Client: What is the target?

Consultant: It is the ABC transporter domain of ABC transporter A family member 9, from Dictyostelium discoideum.

Client: Here are the sequences.

Target: VIIEGLTKHYVGRPKPSVDNLYLSVRKGEVLGFLGANGAGKTTTISMLTGLYTPTSGTAHVAGLDIRYDMDNIHHVIGVAMQFDIFWEDLSCVETLLYFTRLKGVPPEREIQSVESILKEVNLFEVKERLVKELSGGMKRRLSFAVAMTGDSSIIFLDEPSTGISSELRRDLWRTINDLKKNRSIILTTHSMEEADVLSSRIAIISQGKLQCIGTQNHLKAKFGDGYSVRIN

Starting binder, a 73-residue minibinder: RKILTFPASEMSHFELMKLVFHLWMDFKERTGDEDAPIEAKLYRKGDEIIVDVVMEAEYETEEWVITIDLRGQ

Predicted complex (target, then binder):
């Protein structure tokens, strides 16, 4: 992922929500966007995934330009936003089959693909349970499963553990850490602990602007053992 | 309670996700609540697909019903 001058200025706001962002994410890397709510994290992911059009600038996702190639980008990315649109009356298996088919997976591989994904997110034992019967944590795991359909090479996770109890949060982090294999992940978070546990590099964003970026060790060496993030 | 109706030919899953995302962002802007939770539920009712969207802030709740007409006009 290569981001070049990416800007989003919502009509009627005094300043951009994302302001001239430059950043790259290497293949196989996990980048954590760390910042307060409202700092531009969700807006950045929305532009990379086609939910919003940039005001100016661009980005390339898997070499594809978000301005012109979004349909092709959707075939190679997976997205887990903070909300999900699930069929309440479908089982976990049926839900994943639906999304697997949307990604164009051949019918002869659908069931094996779905069952493999369910095991990766620890939902195999409840695969026949209806979405309406799932806990919030189980629904969140199902969102990660949907993002994995179609063997996506780039996964976007928007605040993956927000609204989840601290015990379940650690289980979700283990799941995400297992998903890193052979994938690039871009995640957003307002939790320093989540960013530290999950990310290869951390990008600190405030008021729509990139403040600093580096590995945890690099940032610790430059700023000491504790990051202080001032939220305006 | 607010209602939107679309023919199925105009509403792919991605377009539905985009609509719900835009509703959520607008709600957060109007209420000033950057942490406002959102829930969307999708189910079939006869020849229609119903999407119930509920968004909640400290002093305000907003509900949308999005109806997708499967008869395809």
């Amino acid at each position: 992922v290569i981001i070049e001058g990416l800007t989003k200025h919502y009509v009627g706001r005094p300043k951009p929500s994302v302001d001239n962002l430059y950043l790259s994410v290497r293949k196989g890397e996990v980048l954590g966007f760390l910042g307060a709510n409202g700092a531009g994290k969700t807006t950045t992911i929305s532009m990379l995934t086609g939910l919003y059009t940039p005001t100016s600038g661009t980005a390339h996702v898997a070499g594809l330009d978000i301005r012109y190639d979004m349909d092709n980008i959707h075939h190679v990315i997976g997205v887990a936003m903070q909300f999900d649109i699930f069929w309440e009356d479908l089982s976990c298996v049926e839900t994943l089959l639906y999304f697997t088919r949307l990604k164009g997976v051949p019918p002869e591989r659908e069931i094996q693909s779905v069952e493999s994904i369910l095991k990766e997110v620890n939902l195999f034992e409840v695969k026949e349970r209806l979405v309406k019967e799932l806990s919030g944590g189980m629904k969140r795991r199902l969102s990660f499963a949907v993002a994995m359909t179609g063997d996506s090479s780039i996964i976007f996770l928007d605040e993956p553990s927000t609204g989840i109890s601290s015990e379940l949060r650690r289980d979700l982090w283990r799941t995400i850490n297992d998903l890193k294999k052979n994938r690039s992940i871009i995640l957003t978070t307002h939790s320093m602990e989540e960013a530290d546990v999950l990310s290869s590099r951390i990008a600190i964003i405030s008021q729509g602007k990139l403040q600093c970026i580096g590995t945890q060790n690099h940032l610790k060496a430059k700023f000491g053992d504790g990051y202080s993030v001032r939220i305006n | 309670r607010k209602i939107l109706t679309f023919p199925a030919s105009e509403m792919s899953h991605f377009e539905l996700m985009k609509l719900v995302f835009h509703l959520w962002m607008d709600f957060k802007e109007r209420t000033g609540d950057e942490d406002a939770p959102i829930e969307a539920k999708l189910y079939r009712k006869g020849d229609e697909i119903i999407v119930d969207v509920v968004m909640e802030a400290e002093y305000e709740t907003e509900e949308w019903v999005i109806t997708i007409d499967l008869r395809g006009q």

Where is the site?

Consultant: The binder's first helix lies across a largely hydrophobic target patch that includes Leu51, Tyr52, Met81, Phe83 and Ile85. Its second strand runs alongside target residues Phe86 to Glu88. All structures and binding effects here are computed, and none has been tested by experiment.

Client: The first round changes binder His13 to Tyr and Leu42 to Met. What happens?

Consultant: Predicted affinity is higher. Tyr13 keeps histidine's contacts with target Ile85 and Phe99 and adds a hydrogen bond to the Ile85 backbone. Met42 retains the backbone pairing and the packing against target Ile85 and Trp87, while also reaching Phe86. Either edit could help, and both enter the working design.

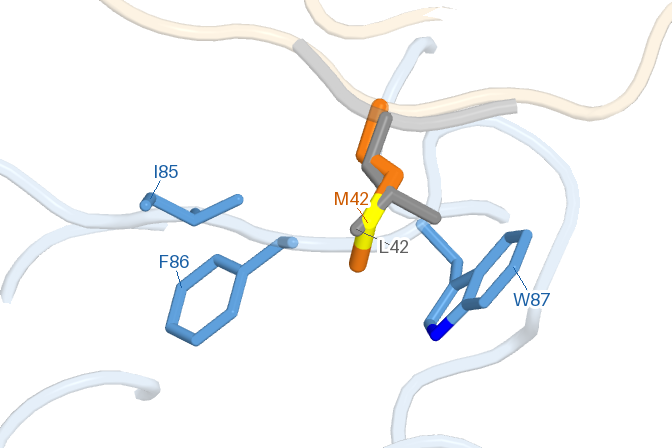
Leu42 to Met beside Ile85, Phe86 and Trp87, with the old side chain gray, the new one orange and target residues blue. Each close-up shows one of several predicted models, with close polar atoms joined by dashes; the text goes by what most predictions agree on, which may be fewer bonds.

Client: What about Arg1 to Glu, Tyr13 to Asn, Met17 to Tyr and Ile49 to Thr?

Consultant: Predicted affinity is about the same, so none is kept. Asn13 loses the hydrogen bond and most of the packing, whereas Tyr17 gains target Leu51, Met81 and a hydrogen bond to the Phe83 backbone. Loss and gain may cancel. Position 1 stays off the interface, and Thr49 still meets target Trp87.

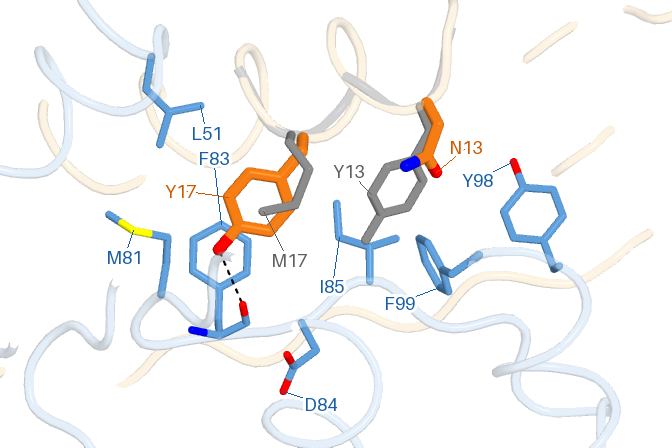
Met17 to Tyr and Tyr13 to Asn, near target Leu51, Met81, Phe83, Ile85 and Phe99.

Client: And Tyr13 to Trp with Lys18 to Thr?

Consultant: This pair is predicted to bind worse. Trp13 still lies against target Ile85 and Phe99, but the hydrogen bond made by tyrosine is gone. Thr18, like lysine, touches target Leu51. The missing bond is a plausible cause, though the edits are not separated.

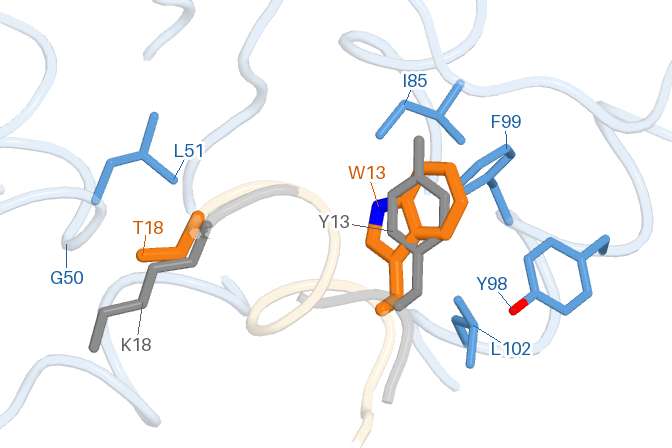
Tyr13 to Trp and Lys18 to Thr, with target Leu51, Ile85 and Phe99.

Client: Next come His22 to Gln, Trp24 to Ser, Glu34 to Met and Met42 to Lys.

Consultant: Predicted affinity is lower. Gln22 loses the hydrogen bond to target Leu51's backbone, and little Ser24 cannot cover target Gln82 and Phe83 as tryptophan does. Met34 gives up target Gly38, and Lys42 loses its side-chain contact with Phe86. Binder Tyr13 also lets go of target Ile85. These losses probably outweigh the few new contacts elsewhere.

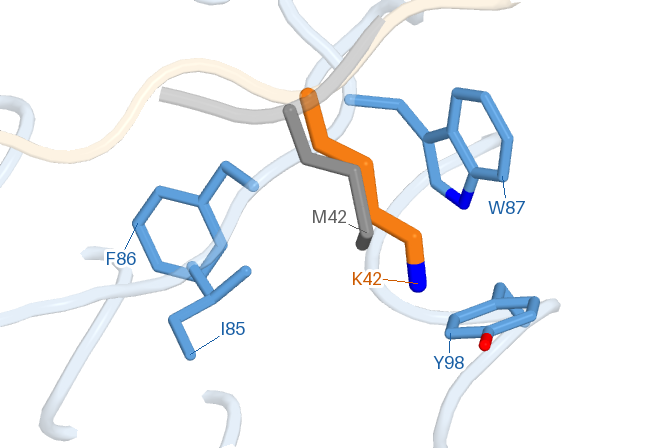
Met42 to Lys beside target Ile85, Phe86 and Trp87.

Client: How do Val20 to Ala, Phe21 to Tyr, Glu29 to Asn and Glu34 to Asp fare?

Consultant: Predicted affinity is much lower. Ala20 no longer reaches target Ile85, Asp34 only grazes target Asn37, and position 29 stays marginal. Tyr21 keeps all of phenylalanine's neighbors, but may pay for placing a hydroxyl in a largely nonpolar pocket. No single edit can be blamed.

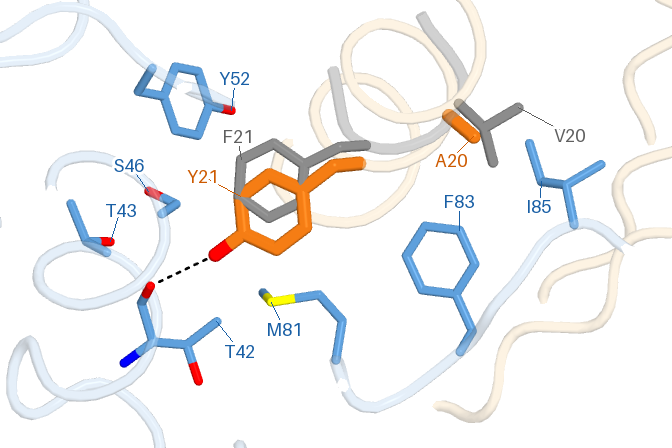
Phe21 to Tyr and Val20 to Ala, among target Thr42, Ser46, Tyr52, Met81, Phe83 and Ile85.

Client: What does Met17 to Tyr do alone?

Consultant: It is predicted to bind better and joins the working design. Methionine touches target Phe83 and Ile85. Tyrosine extends that packing to Leu51 and Met81 and hydrogen-bonds to the Phe83 backbone. A ring with a polar tip seems well suited to hydrophobic side chains bordering an available backbone group.

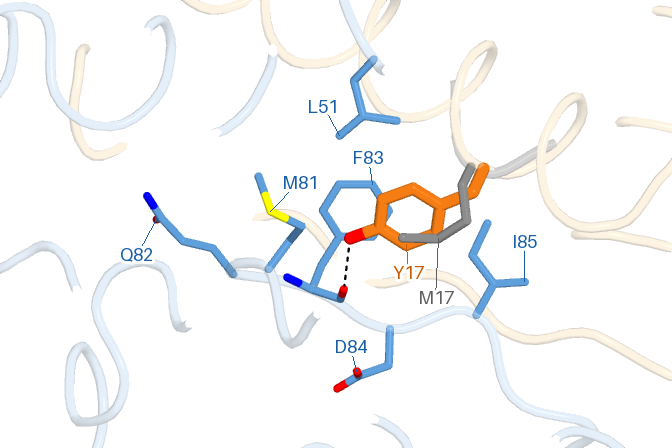
Met17 to Tyr among target Leu51, Met81, Phe83 and Ile85.

Client: Now Phe21 to Leu with Val51 to Phe?

Consultant: The design is predicted to bind far worse. It has no reliable docked arrangement, so new contacts cannot be read. Phe21 normally nestles among target Thr42, Ser46, Leu51, Tyr52, Met81 and Phe83, a space leucine may underfill. Binder Val51 hardly meets the target, but a bulky replacement could disturb the fold.

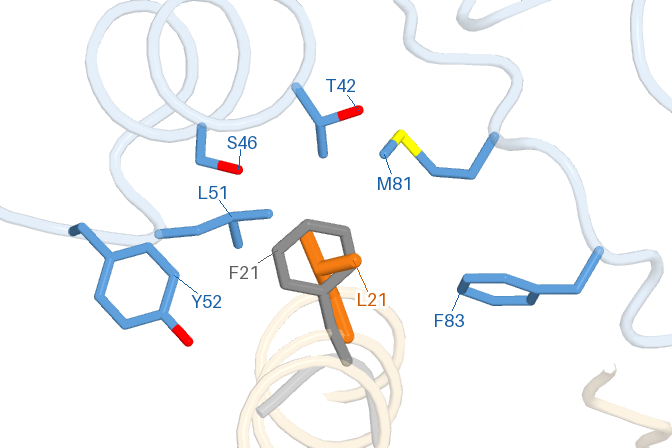
Phe21 to Leu, with target Thr42, Ser46, Leu51, Tyr52, Met81 and Phe83.

Client: What about Ala40 to Val?

Consultant: Predicted affinity hardly moves. Alanine only brushes target Asp84 and Ile85, while valine rests against Phe83 and Ile85. The added packing brings no clear benefit, and the edit is not kept.

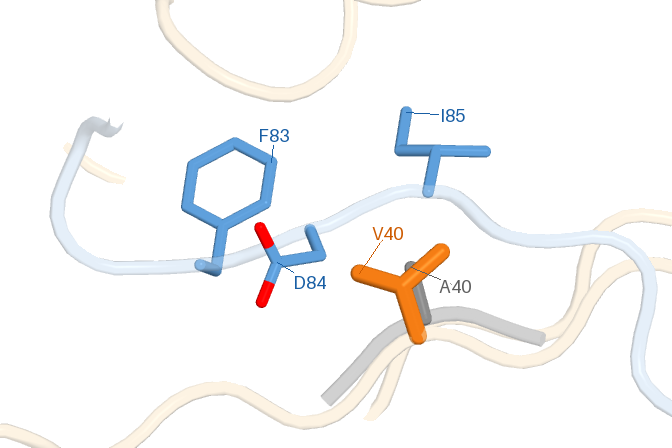
Ala40 to Val near target Phe83, Asp84 and Ile85.

Client: And Asp35 to Leu together with Ala40 to Val?

Consultant: The pair is predicted to bind about as well as the working design, which stays as it is. Val40 packs as before, while Leu35 cannot make aspartate's hydrogen bond to target Asn37. That loop contact seems to contribute little.

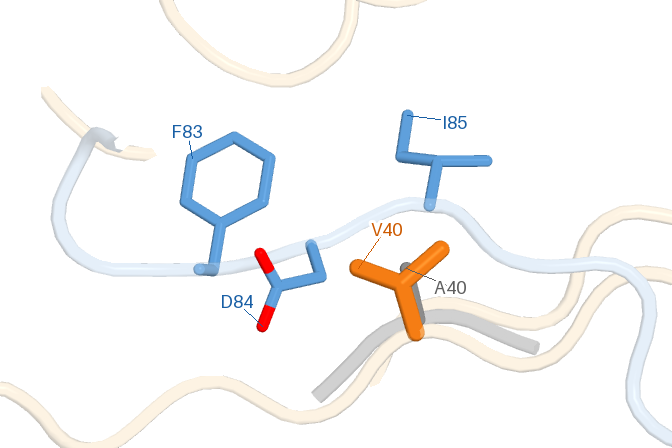
Ala40 to Val beside target Phe83, Asp84 and Ile85.

Client: This round has Lys18 to Ile and Met42 to Val.

Consultant: Predicted affinity is far lower. The binder's placement is too uncertain to assign contacts. Short, branched valine may not reproduce methionine's fit along target Ile85 to Trp87, or isoleucine may sit poorly against target Leu51.

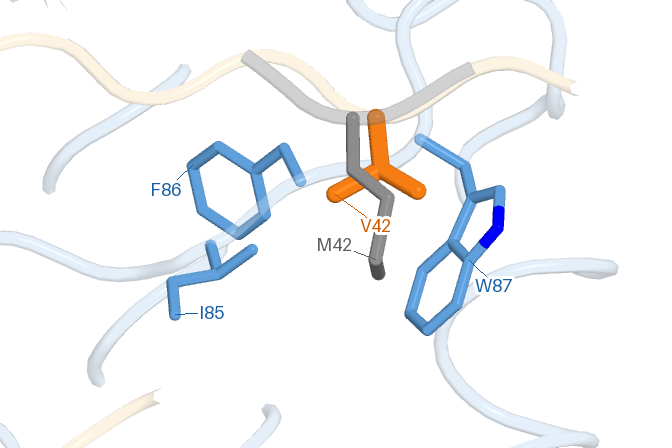
Met42 to Val, with target Ile85, Phe86 and Trp87.

Client: How about Phe21 to Asn?

Consultant: On its own, it is predicted to bind much worse. Asparagine retains only target Leu51 and Phe83 from the pocket, and neighboring binder His22 loses its hydrogen bond. A small polar side chain appears unable to replace the ring as an anchor.

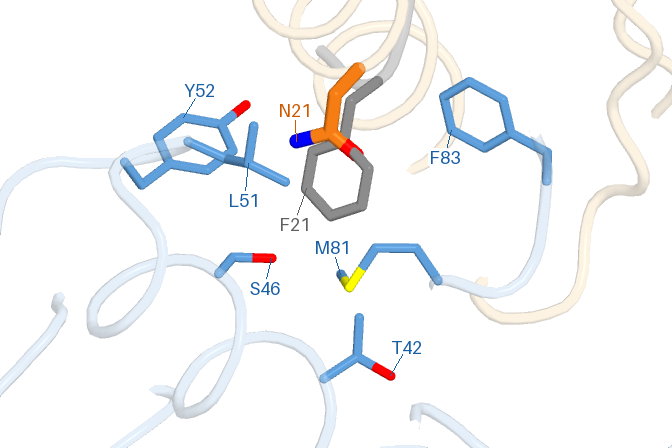
Phe21 to Asn among target Thr42, Ser46, Leu51, Tyr52, Met81 and Phe83.

Client: What follows from His22 to Tyr, Trp24 to Phe, Met25 to Gln and Met42 to Pro?

Consultant: A much lower predicted affinity. Pro42 still packs, but its backbone hydrogen bonds to target Phe86 and Glu88 disappear. Proline has no amide hydrogen to donate, which makes it a likely contributor. Phe24 also loses target Gln82 and Gln25 mostly leaves Tyr52, although Tyr22 preserves the bond to Leu51.

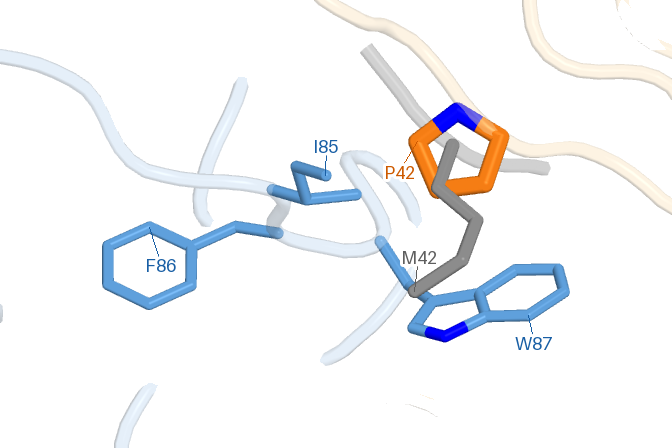
Met42 to Pro alongside target Ile85, Phe86 and Trp87.

Client: Take Arg1 to Gly, Pro37 to Lys, Ala40 to Val and Ile49 to Thr.

Consultant: Together they are predicted to bind better, and all four enter the working design. Val40 meets target Phe83 and Ile85, but that made no clear difference alone. Positions 1 and 37 have no lasting target contact, and Thr49 loosens its hold on target Trp87. The contacts do not explain the gain.

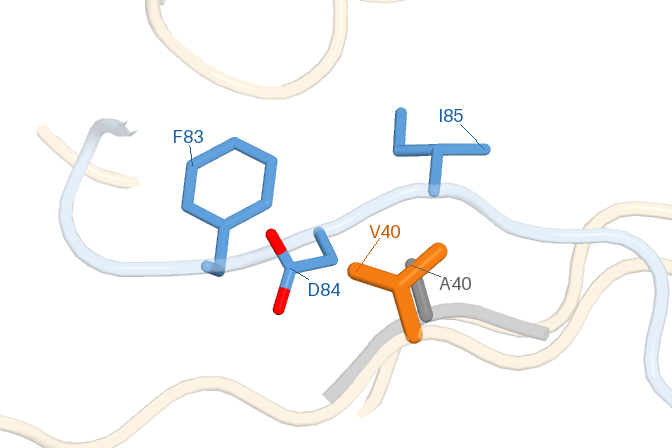
Ala40 to Val next to target Phe83, Asp84 and Ile85.

Client: Does Tyr59 to Arg matter?

Consultant: Predicted affinity is essentially unchanged. Neither side chain engages the target from this binder loop, and Tyr59 stays.

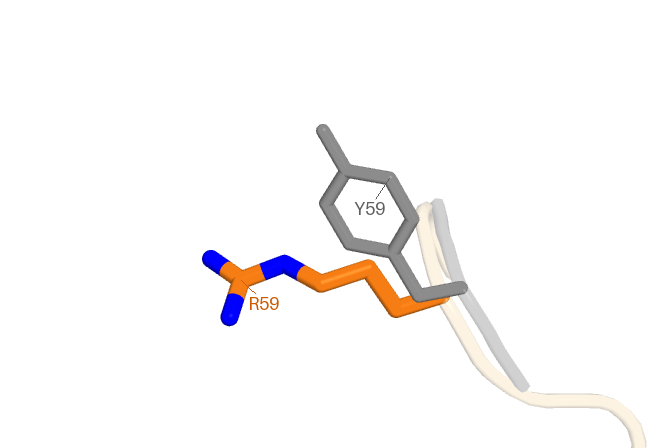
Tyr59 to Arg, with no target residue close enough to draw.

Client: And Glu29 to Gln?

Consultant: It is predicted to bind similarly and is not adopted. Glutamine gives up the salt bridge to target Arg13, but still lies against it and hydrogen-bonds to the backbone of target Val11. One polar contact may compensate for the other.

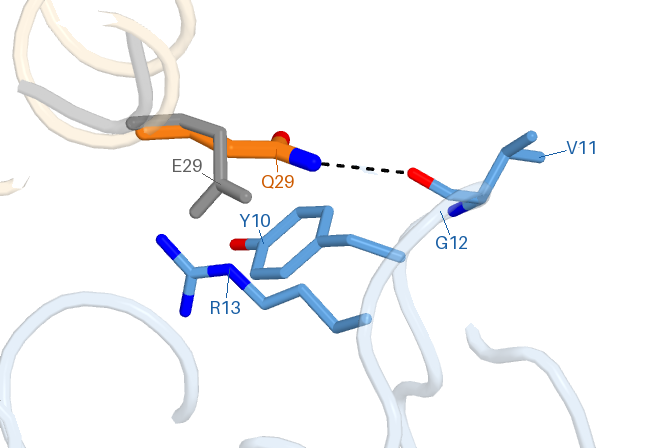
Glu29 to Gln near target Val11 and Arg13.

Client: What about Lys18 to Ala?

Consultant: There is little change in predicted affinity, so lysine remains. Alanine gives up most of the contact with target Leu51, suggesting that this packing is dispensable.

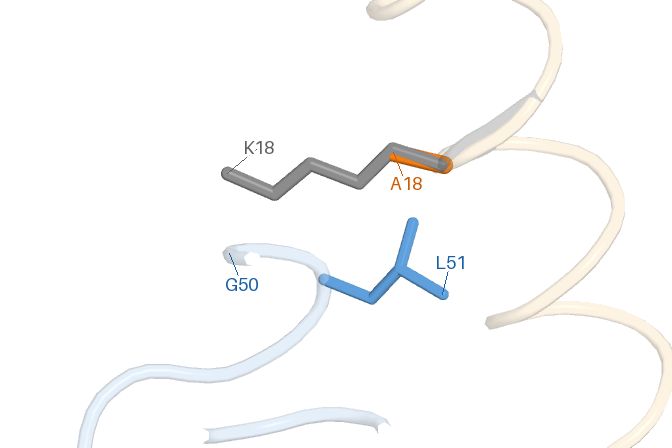
Lys18 to Ala beside target Gly50 and Leu51.

Client: Which design is best overall?

Consultant: The one carrying Arg1 to Gly, His13 to Tyr, Met17 to Tyr, Pro37 to Lys, Ala40 to Val, Leu42 to Met and Ile49 to Thr. It is predicted to bind far better than the start, with a confidently modeled interface.

Its sequence: GKILTFPASEMSYFELYKLVFHLWMDFKERTGDEDAKIEVKMYRKGDETIVDVVMEAEYETEEWVITIDLRGQ

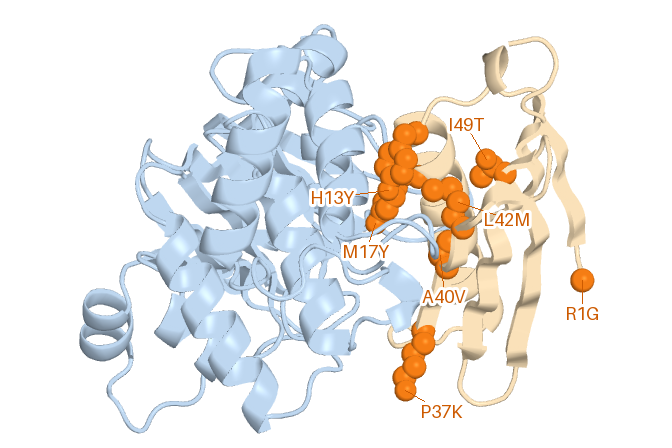
The final complex, with the target pale blue, the binder pale orange and side chains that differ from the start as orange spheres.

Client: So what does this target want from a binder?

Consultant: The predictions favor a helix anchored by Phe21 in the pocket around target Leu51, Tyr52, Met81 and Phe83. They favor tyrosine at binder 17 and, less certainly, 13, each combining ring packing with a hydrogen bond to the target backbone. Binder Phe14, Val20, His22, Trp24 and Met25 extend the contact surface, though their individual contributions are unresolved.

On the strand, they favor a hydrophobic residue such as Met42 that lies along target Ile85 to Trp87 and allows backbone pairing. Binder positions 18, 29, 35 and 59 look more forgiving.

Avoid a small polar residue at 21. Leucine or tyrosine there, and proline, valine or lysine at 42, also warrant caution, although each appears only alongside other edits in designs predicted to bind worse.